# Designing a nanobody against a DUF1064 protein

The target is a DUF1064 domain-containing protein from Planctomycetia, possibly a single domain of it: MNATEKRFEQNVLWTLKAAGEVKSWRYEAVKFRLANNTFYTPDFMVNRADGLVEFVDVKGSGGWEQHTRIKIKVCAEQYPEFVFAGYTEARGSRNRGEFNREEF

The starting binder is a 119-residue nanobody (VHH): QVKLEESGGGLVQAGRSLRLSCAASEHLSSLLYMGWFRQAPGKERESVAVINMSNGKPSYADSVKGRFTISRDNAKKTLYLQMNSLKPEDTAVYYCAADKERFGGNLSWGQGTQVTVSS

In silico complex, binder last:
């Protein structure tokens, strides 16, 4: 788990659990096979309080690799029973630990 | 967009108390949760206390349990953090945050208020 993922876990997931919106999560709990020799491992599997399972990918302020965005979109289309989201850390040292959510 | 303004920070001696306030631009019932975060020099921003706005249930980081109390005054649109038994390790910029959307990464943040605890 890298530093950005640790900040996300501490500042976003813990806060949502404390607020009663998240029940639990697991780091890299699921690996999706998209095609022959093509896989996607979300950073977190999140058990939401509303009963939905959300898979989360976390990115630093440098933005998304296009290959990762494509893989998330493929998963979101193949598994409509799950929620897929990406979080991007805000730019600048003063905003470190702040994240913006995009749902796929 | 909710506007948040913190106040009540300052320099205090260890063992003393301080109360932070966060004024919101709208009624607190329109928010899902509010919280206090802090960032010490050279450290990462961390959650300190969170309150669920629908039921008023507070939650605290282990480092502040028993010493800090989060509360609210709906009539004044204000969130509070009562900080007792302050330690030098509590020195940080304290931020108020609020969320109107479930699972939103677009929290509303205040500008922060400095708390400095001298030994």
């Amino acid at each position: 788990m890298n530093a950005t993922e640790k900040r996300f876990e501490q500042n976003v997931l813990w806060t949502l659990k404390a607020a009663g919106e998240v029940k639990s999560w697991r780091y890299e709990a699921v690996k999706f096979r998209l095609a022959n020799n093509t896989f996607y491992t979300p950073d977190f599997m999140v058990n939401r309080a509303d009963g939905l399972v959300e898979f989360v990918d976390v990115k630093g302020s440098g933005g998304w690799e296009q290959h990762t965005r494509i893989k998330i979109k493929v998963c979101a289309e193949q598994y409509p029973e799950f929620v897929f989201a990406g979080y991007t850390e805000a730019r600048g040292s003063r905003n470190r630990g702040e994240f913006n959510r995009e749902e796929f | 967009q909710v506007k948040l303004e913190e106040s009540g920070g300052g320099l205090v001696q260890a063992g003393r108390s301080l109360r932070l306030s966060c004024a919101a631009s709208e009624h607190l019932s329109s928010l899902l949760y509010m919280g206090w975060f802090r960032q010490a020099p050279g450290k990462e921003r961390e959650s300190v206390a969170v309150i669920n706005m629908s039921n008023g249930k507070p939650s605290y980081a282990d480092s502040v349990k028993g010493r800090f109390t989060i509360s609210r005054d709906n009539a004044k649109k204000t969130l509070y953090l009562q900080m007792n038994s302050l330690k030098p390790e509590d020195t940080a910029v304290y931020y108020c945050a609020a969320d109107k959307e479930r699972f939103g990464g677009n929290l509303s943040w205040g500008q922060g208020t400095q708390v400095t605890v001298s030994s």

Residues are numbered sequentially along each chain, not by an antibody scheme. All structures and outcomes here are computed, and none is measured.

The site on the target combines a helical face (T15, L16, A18, A19), a loop carrying E21, and strand and loop residues including R48, Y87 and E98 to R101. The binder initially meets the helix with Y33 of CDR1 and V50, N52 and S59 of CDR2, while F103 of CDR3 lies against target E21 and R48. Its framework contributes too, with E44 and R45 forming salt bridges to target R7 and E98, respectively.

Each round makes substitutions in the baseline, the best design so far, and is judged against it.

## Round 1

N52->L + G105->T is predicted to bind more weakly. Binder N52 donates a hydrogen bond to the backbone of target A19, which leucine cannot do, and G105 only grazes target F99, N100 and R101. The variant has no reliable modelled pose, so either substitution could be responsible. The baseline stays.

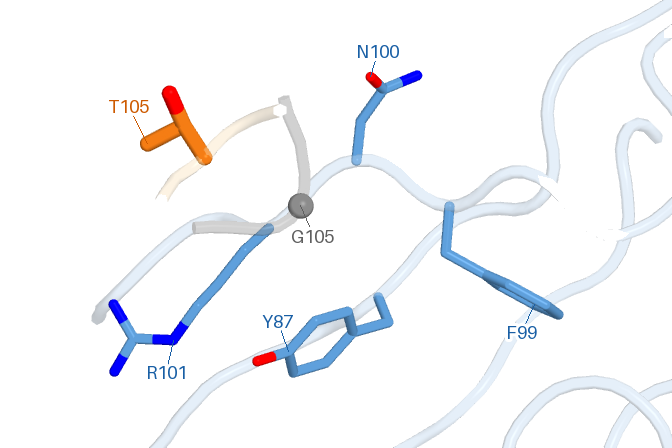
G105->T near target Y87, F99, N100 and R101, with the old side chain gray, the new one orange and the target's residues blue. These views use one predicted model apiece and draw its polar contacts as dashes; a bond that most other predictions lack is treated as absent in the text.

## Round 2

R102->Y + G105->R comes out behind in the prediction and is dropped. Binder R102 lightly touches the acidic target residues E21 and D50. Tyrosine removes its complementary charge, while arginine at 105 puts a long cation near target R101. Both could be unfavorable, but the pose is too uncertain to tell.

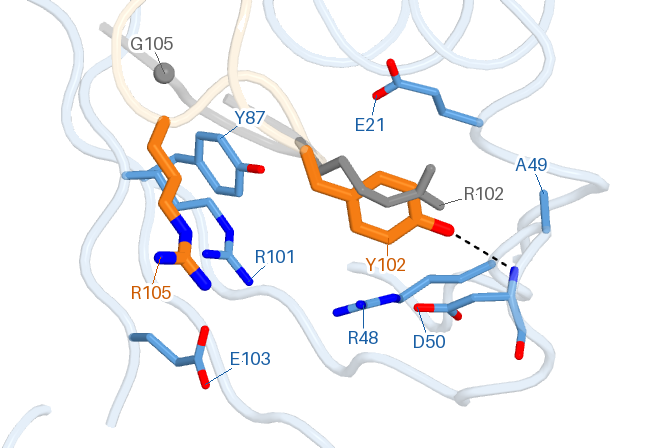
R102->Y + G105->R with target E21, R48, D50, Y87 and R101.

## Round 3

R102->V alone is a predicted loss, again without a dependable pose, and is not kept. Although the arginine's contact with target E21 and D50 is slight, its replacement matters. The lost charge may be the cause, or the β-branched valine may suit the CDR3 backbone poorly.

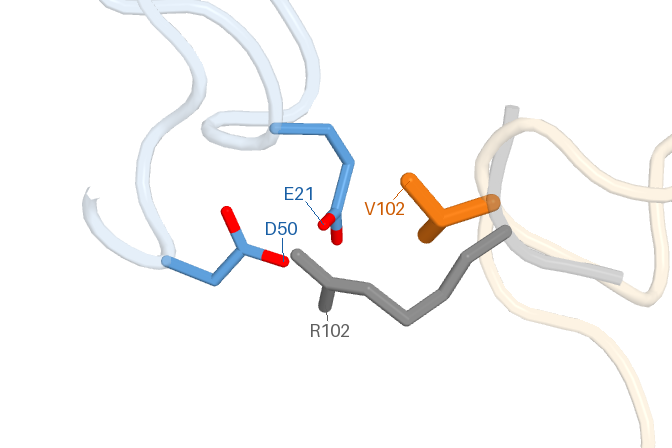
R102->V beside target E21 and D50.

## Round 4

D99->A is a large predicted gain and becomes the baseline. Neither side chain at this CDR3 position makes steady contact with the target, although binder F37 now packs against target N11. Direct contacts do not explain so large an effect. Removing the carboxylate may help the loop settle into its bound shape.

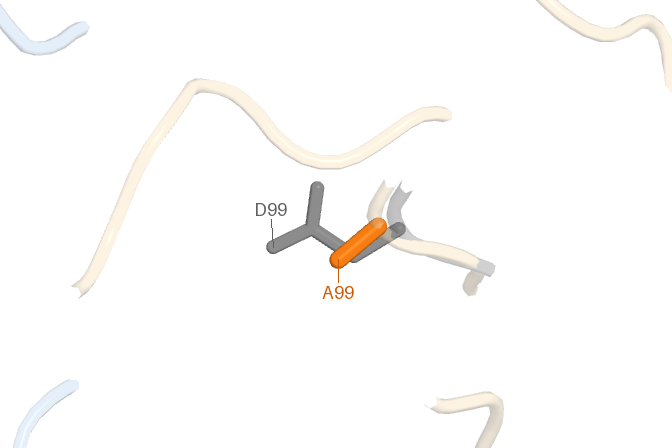
D99->A, with no target residue close enough to draw.

## Round 5

G104->S + N106->R is predicted to bind much more tightly, and both are carried forward. Binder G104 has a backbone hydrogen bond to target Y87, whereas serine merely brushes target V12 and L16. At binder position 106, asparagine packs on target N100 and bonds to the R101 backbone. Arginine instead packs on target F99 and hydrogen-bonds to N100, a role suited to its long stem and polar tip.

Elsewhere, binder R102 gains a salt bridge to target D50 while approaching the like-charged R48. Binder E44 trades target R7 for R96, and binder F37 and R45 lose their contacts with target N11. The credit for this rearrangement belongs to the pair.

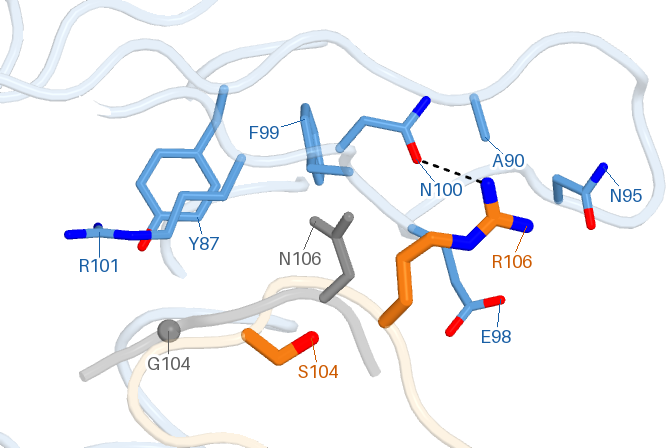
G104->S + N106->R with target Y87, N95, E98, F99, N100 and R101.

## Round 6

M53->I is predicted to be neutral, so the baseline is unchanged. This CDR2 position has no lasting contact with the target before or after, which probably explains why one hydrophobic side chain can stand in for another.

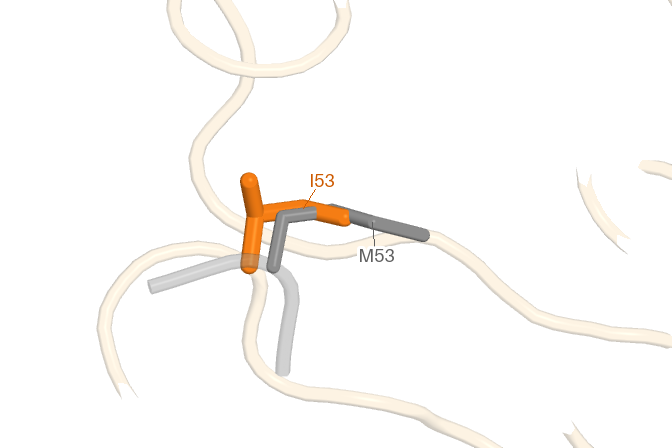
M53->I, with no target residue within drawing range.

## Round 7

L107->Y is predicted to be deleterious and is set aside. Tyrosine keeps the backbone hydrogen bond from binder position 107 to target E98, adds a bond to the target N11 backbone and packs on target T15. Binder R102 also gains a salt bridge to target E21. These additions do not explain the loss, though fitting a ring against the helix may carry a steric cost.

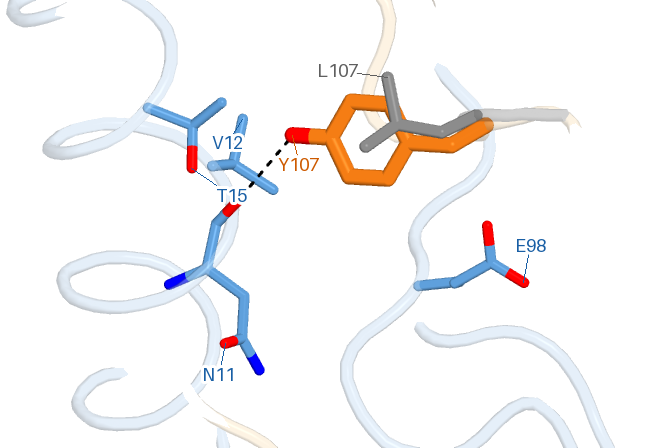
L107->Y with target N11, V12, T15 and E98.

## Round 8

S59->W + G105->I comes out far behind in the prediction and is discarded. Binder S59 packs on target A18 and hydrogen-bonds to its backbone, while G105 now pairs backbone to backbone with target F99. Such close approaches may leave little room for bulk. With no trustworthy pose for the variant, crowding at either position remains an inference.

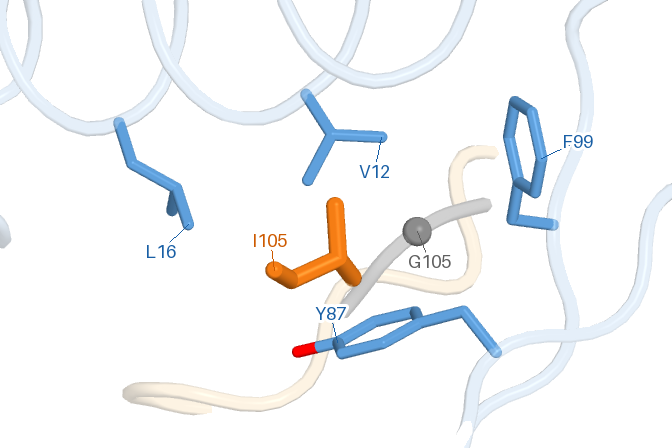
G105->I among target V12, L16, Y87 and F99.

## Round 9

Y33->F makes no appreciable difference in the prediction, and tyrosine stays. Phenylalanine preserves the packing on target T15 and A19 and extends it to L16 and E21, while binder E44 loses its salt bridge to target R96. The hydroxyl appears dispensable when the ring remains against the helix.

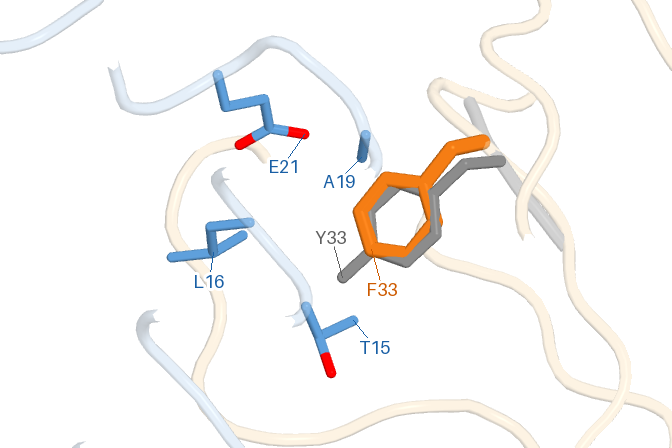
Y33->F against target T15, L16, A19 and E21.

## Round 10

L31->F leaves predicted binding about the same and is not adopted. Neither residue at this CDR1 position engages the target steadily, so the added aromatic surface has no evident partner.

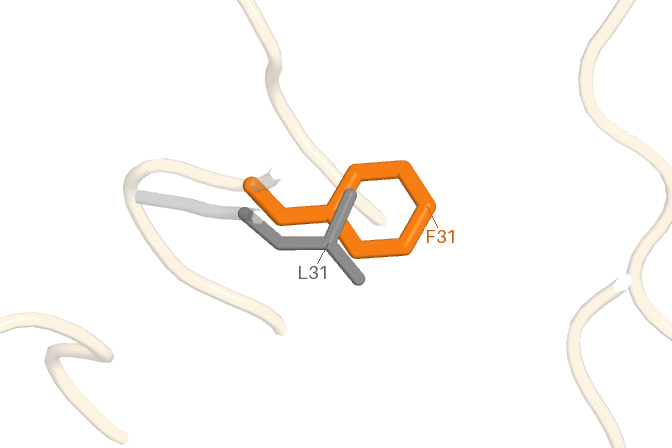
L31->F, with no target residue near enough to show.

## Round 11

Y33->N + G105->Q is predicted to bind much more weakly, leaving the baseline in place. Asparagine removes the ring that covers target T15 and A19, and glutamine adds a side chain where the binder backbone meets target F99. No convincing pose emerges, and this round cannot separate the two effects.

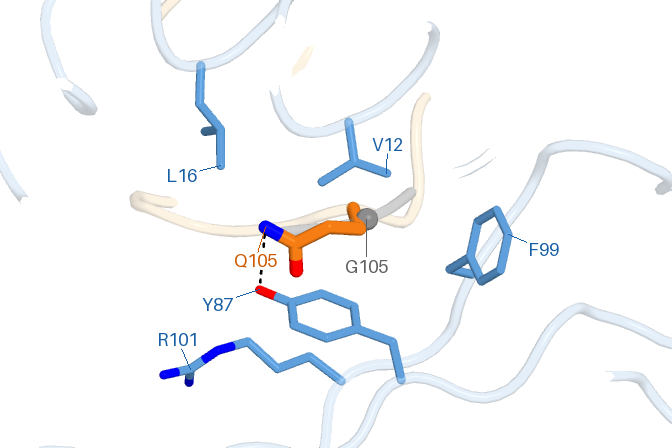
G105->Q with target V12, L16, Y87, F99 and R101.

## Round 12

R102->L + F103->S is a large predicted loss and is rejected. In the baseline, binder R102 packs on target E21 and forms a salt bridge with D50. Binder F103 packs among target E21, V22, R48 and R101, with backbone hydrogen bonds to E21 and Y87. Leucine cannot make the salt bridge, and serine is probably too small to fill the ring's place, but the variant's pose is unresolved.

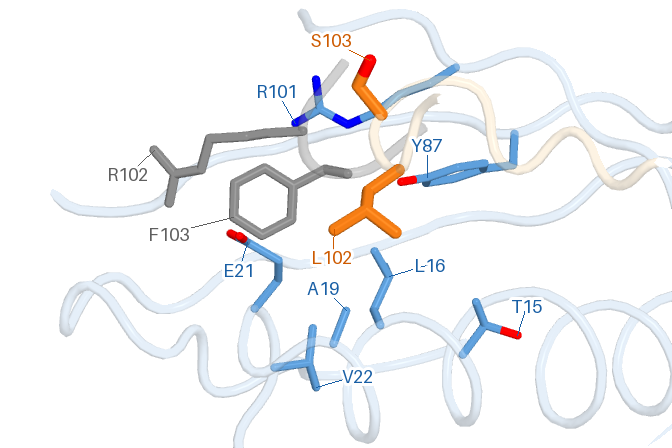
R102->L + F103->S with target L16, E21, V22, Y87 and R101.

## Round 13

L32->V + L107->F falls far behind in the prediction and is not retained. Valine gives up leucine's faint contact with target E21. Phenylalanine packs on target T15 but lacks the backbone hydrogen bond to target E98. Binder Y33 loses target T15, and binder F103 loses its bond to target E21. New salt bridges from binder R102 and R106 to target E21 and E98, respectively, evidently do not compensate. Together with round 7, this suggests that a ring at 107 disturbs the fit at the helix.

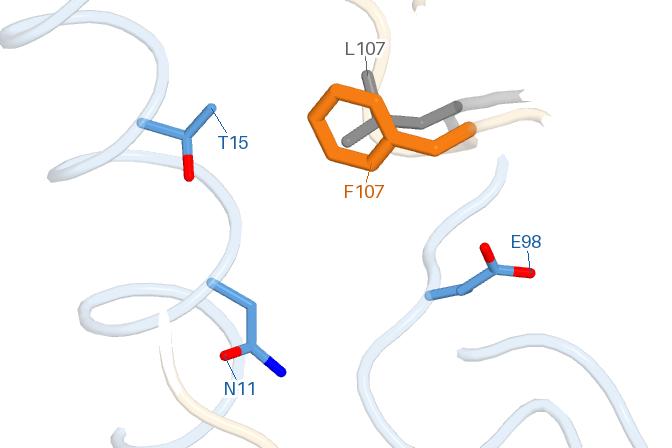
L107->F with target N11, T15 and E98.

## Round 14

Y33->N on its own is predicted to be strongly deleterious, so tyrosine remains. The smaller, polar asparagine still touches target A19 but no longer packs on T15. Since phenylalanine is tolerated, the likely requirement is a broad ring against the helix. This substitution could also be enough to account for round 11.

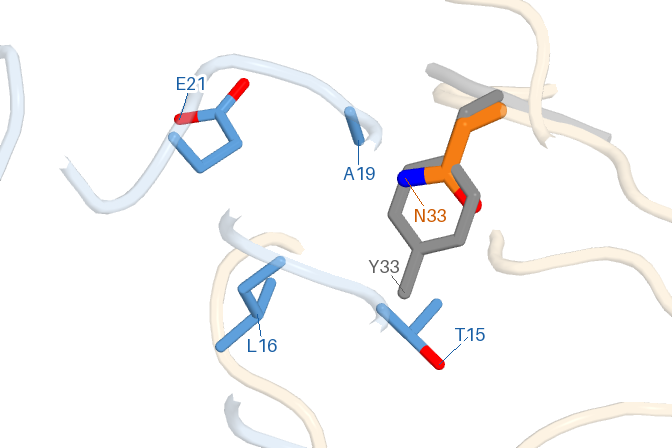
Y33->N facing target T15, L16, A19 and E21.

## Round 15

R102->G + F103->Y is predicted to bind far more weakly and is dropped. Glycine loses the salt bridge to target D50 and hardly reaches E21. Tyrosine still packs on target E21, V22 and R48, adds L16, V46 and E54, and hydrogen-bonds to E54. However, it lacks the bond to target Y87 and the packing on R101.

The binder gains framework contacts through Q39, E44 and R45, but Y33 loses target T15, and S59 and G105 lose their bonds to target A18 and F99. The hydroxyl may draw the ring out of position, or glycine may loosen the loop.

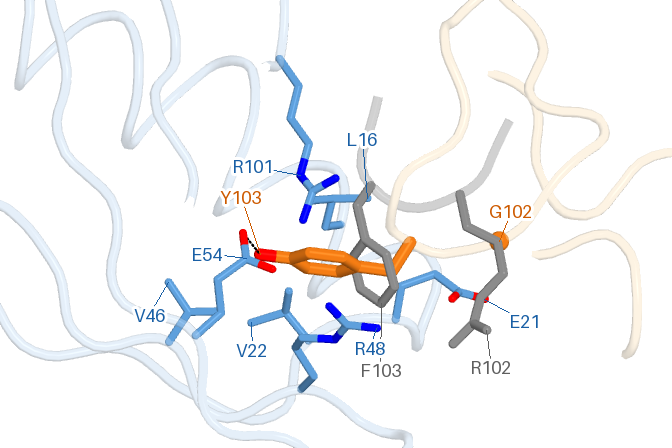
R102->G + F103->Y with target L16, E21, V22, V46, R48 and E54.

## Round 16

L32->V + R102->P comes out ahead in the prediction and becomes the baseline. Both new residues only skim target E21. The arginine's salt bridge to target D50 disappears, as does its proximity to the like-charged R48. Binder E44 also loses its salt bridge to target R96, and binder S59 its bond to the target A18 backbone.

Relief of repulsion is an incomplete explanation, since the other replacements of R102 also remove the positive charge and occur in designs with predicted losses. Proline may hold CDR3 in a favorable shape, but neither substitution is tested alone.

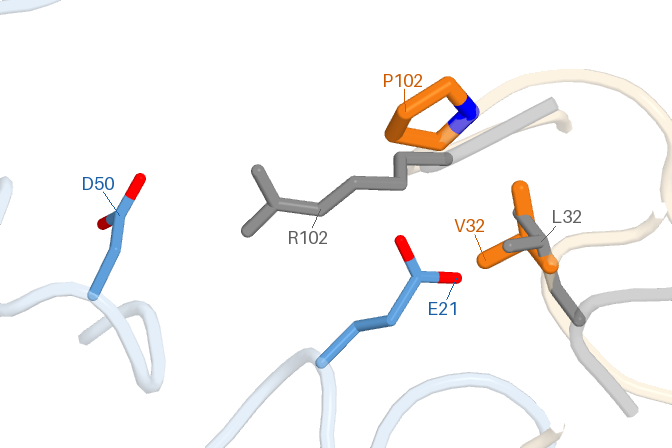
L32->V + R102->P with target E21 and D50.

## Round 17

F103->T + R106->T produces a large predicted loss, and the baseline stands. The substitutions remove the ring packed among target E21, V22, R48 and R101, and the arginine that lies on target F99 and bonds to N95 and N100. Threonine is probably too short for either role, although no credible pose is available to confirm this.

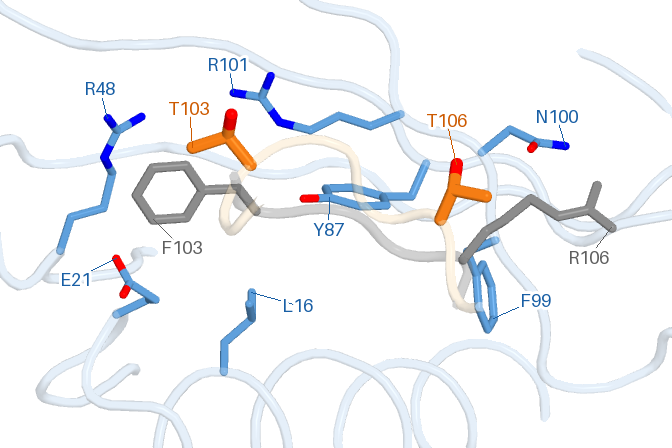
F103->T + R106->T with target E21, R48, Y87, F99, N100 and R101.

## Round 18

P102->D + G105->F is predicted to be highly deleterious and is discarded. Aspartate sits against target E21, bringing two negative charges together. Phenylalanine packs on target N11, V12 and T15 in place of glycine's backbone pairing with F99. The binder shifts, and its F103 loses target V22, Y87 and R101. Binder E44 and R45 regain their original salt bridges, apparently a poor exchange for the CDR3 contacts.

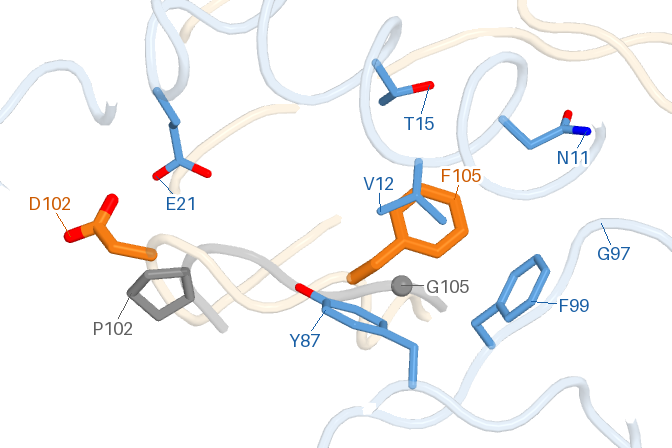
P102->D + G105->F with target N11, V12, T15, E21 and F99.

## Round 19

G105->I + L107->A ends well behind in the prediction, a large loss, and is not kept. Binder position 105 switches its backbone partner from target F99 to R101, and position 107 loses its bond to target E98. As the pose shifts, binder Y33 leaves target L16 and E21, and binder V50 leaves target A19, while binder F37 and E44 pick up target N11 and R7. Either substitution could push CDR3 out of register.

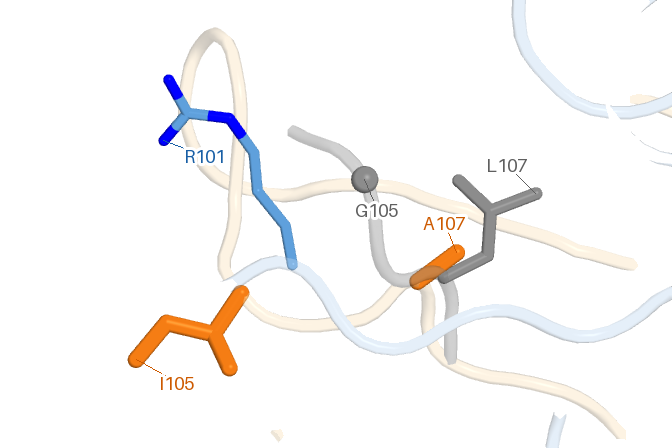
G105->I + L107->A near target R101, with the old binder laid onto the new pose.

## The final design

The best design is that of round 16, which carries L32->V + D99->A + R102->P + G104->S + N106->R: QVKLEESGGGLVQAGRSLRLSCAASEHLSSLVYMGWFRQAPGKERESVAVINMSNGKPSYADSVKGRFTISRDNAKKTLYLQMNSLKPEDTAVYYCAAAKEPFSGRLSWGQGTQVTVSS

It is predicted to bind much more tightly than the starting nanobody, and its interface is modelled with confidence.

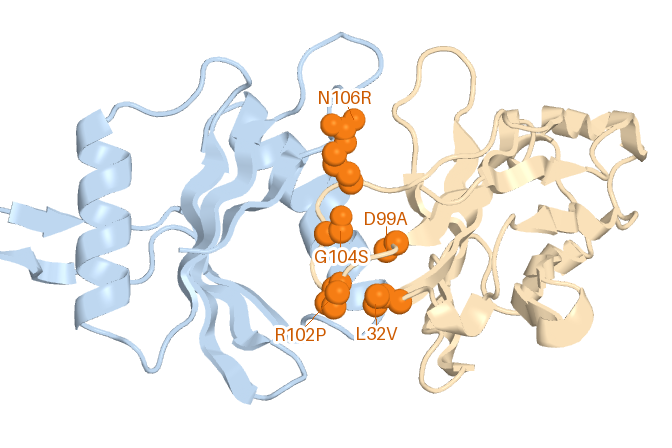
The final complex, with the target pale blue, the binder pale orange and the side chains that differ from the start as orange spheres.

## What this target wants from a binder

On the target helix, the predictions favor an aromatic residue at binder position 33, either tyrosine or phenylalanine, covering T15, L16 and A19. Binder F37, V50 and S59 complete the packing, and N52 bonds to the target A19 backbone.

In CDR3, they favor phenylalanine at 103, set among target E21, V22, R48 and R101. Binder G105 and L107 make backbone hydrogen bonds to target F99 and E98, supported by binder W109 on E98. Between them, binder R106 offers a long, hydrogen-bonding side chain to target F99, N95 and N100. Alanine at binder position 99 is strongly favored over aspartate, probably through loop shape. Binder S104 with R106, and P102 with V32, are supported only as pairs.

The predictions disfavor asparagine at 33 and aromatic rings at 107. Every design that replaces G105 or F103 also falls behind, though each carries a second substitution. Additional contacts and salt bridges are no guarantee of a predicted gain when they come at the expense of the helix packing or the CDR3 backbone bonds.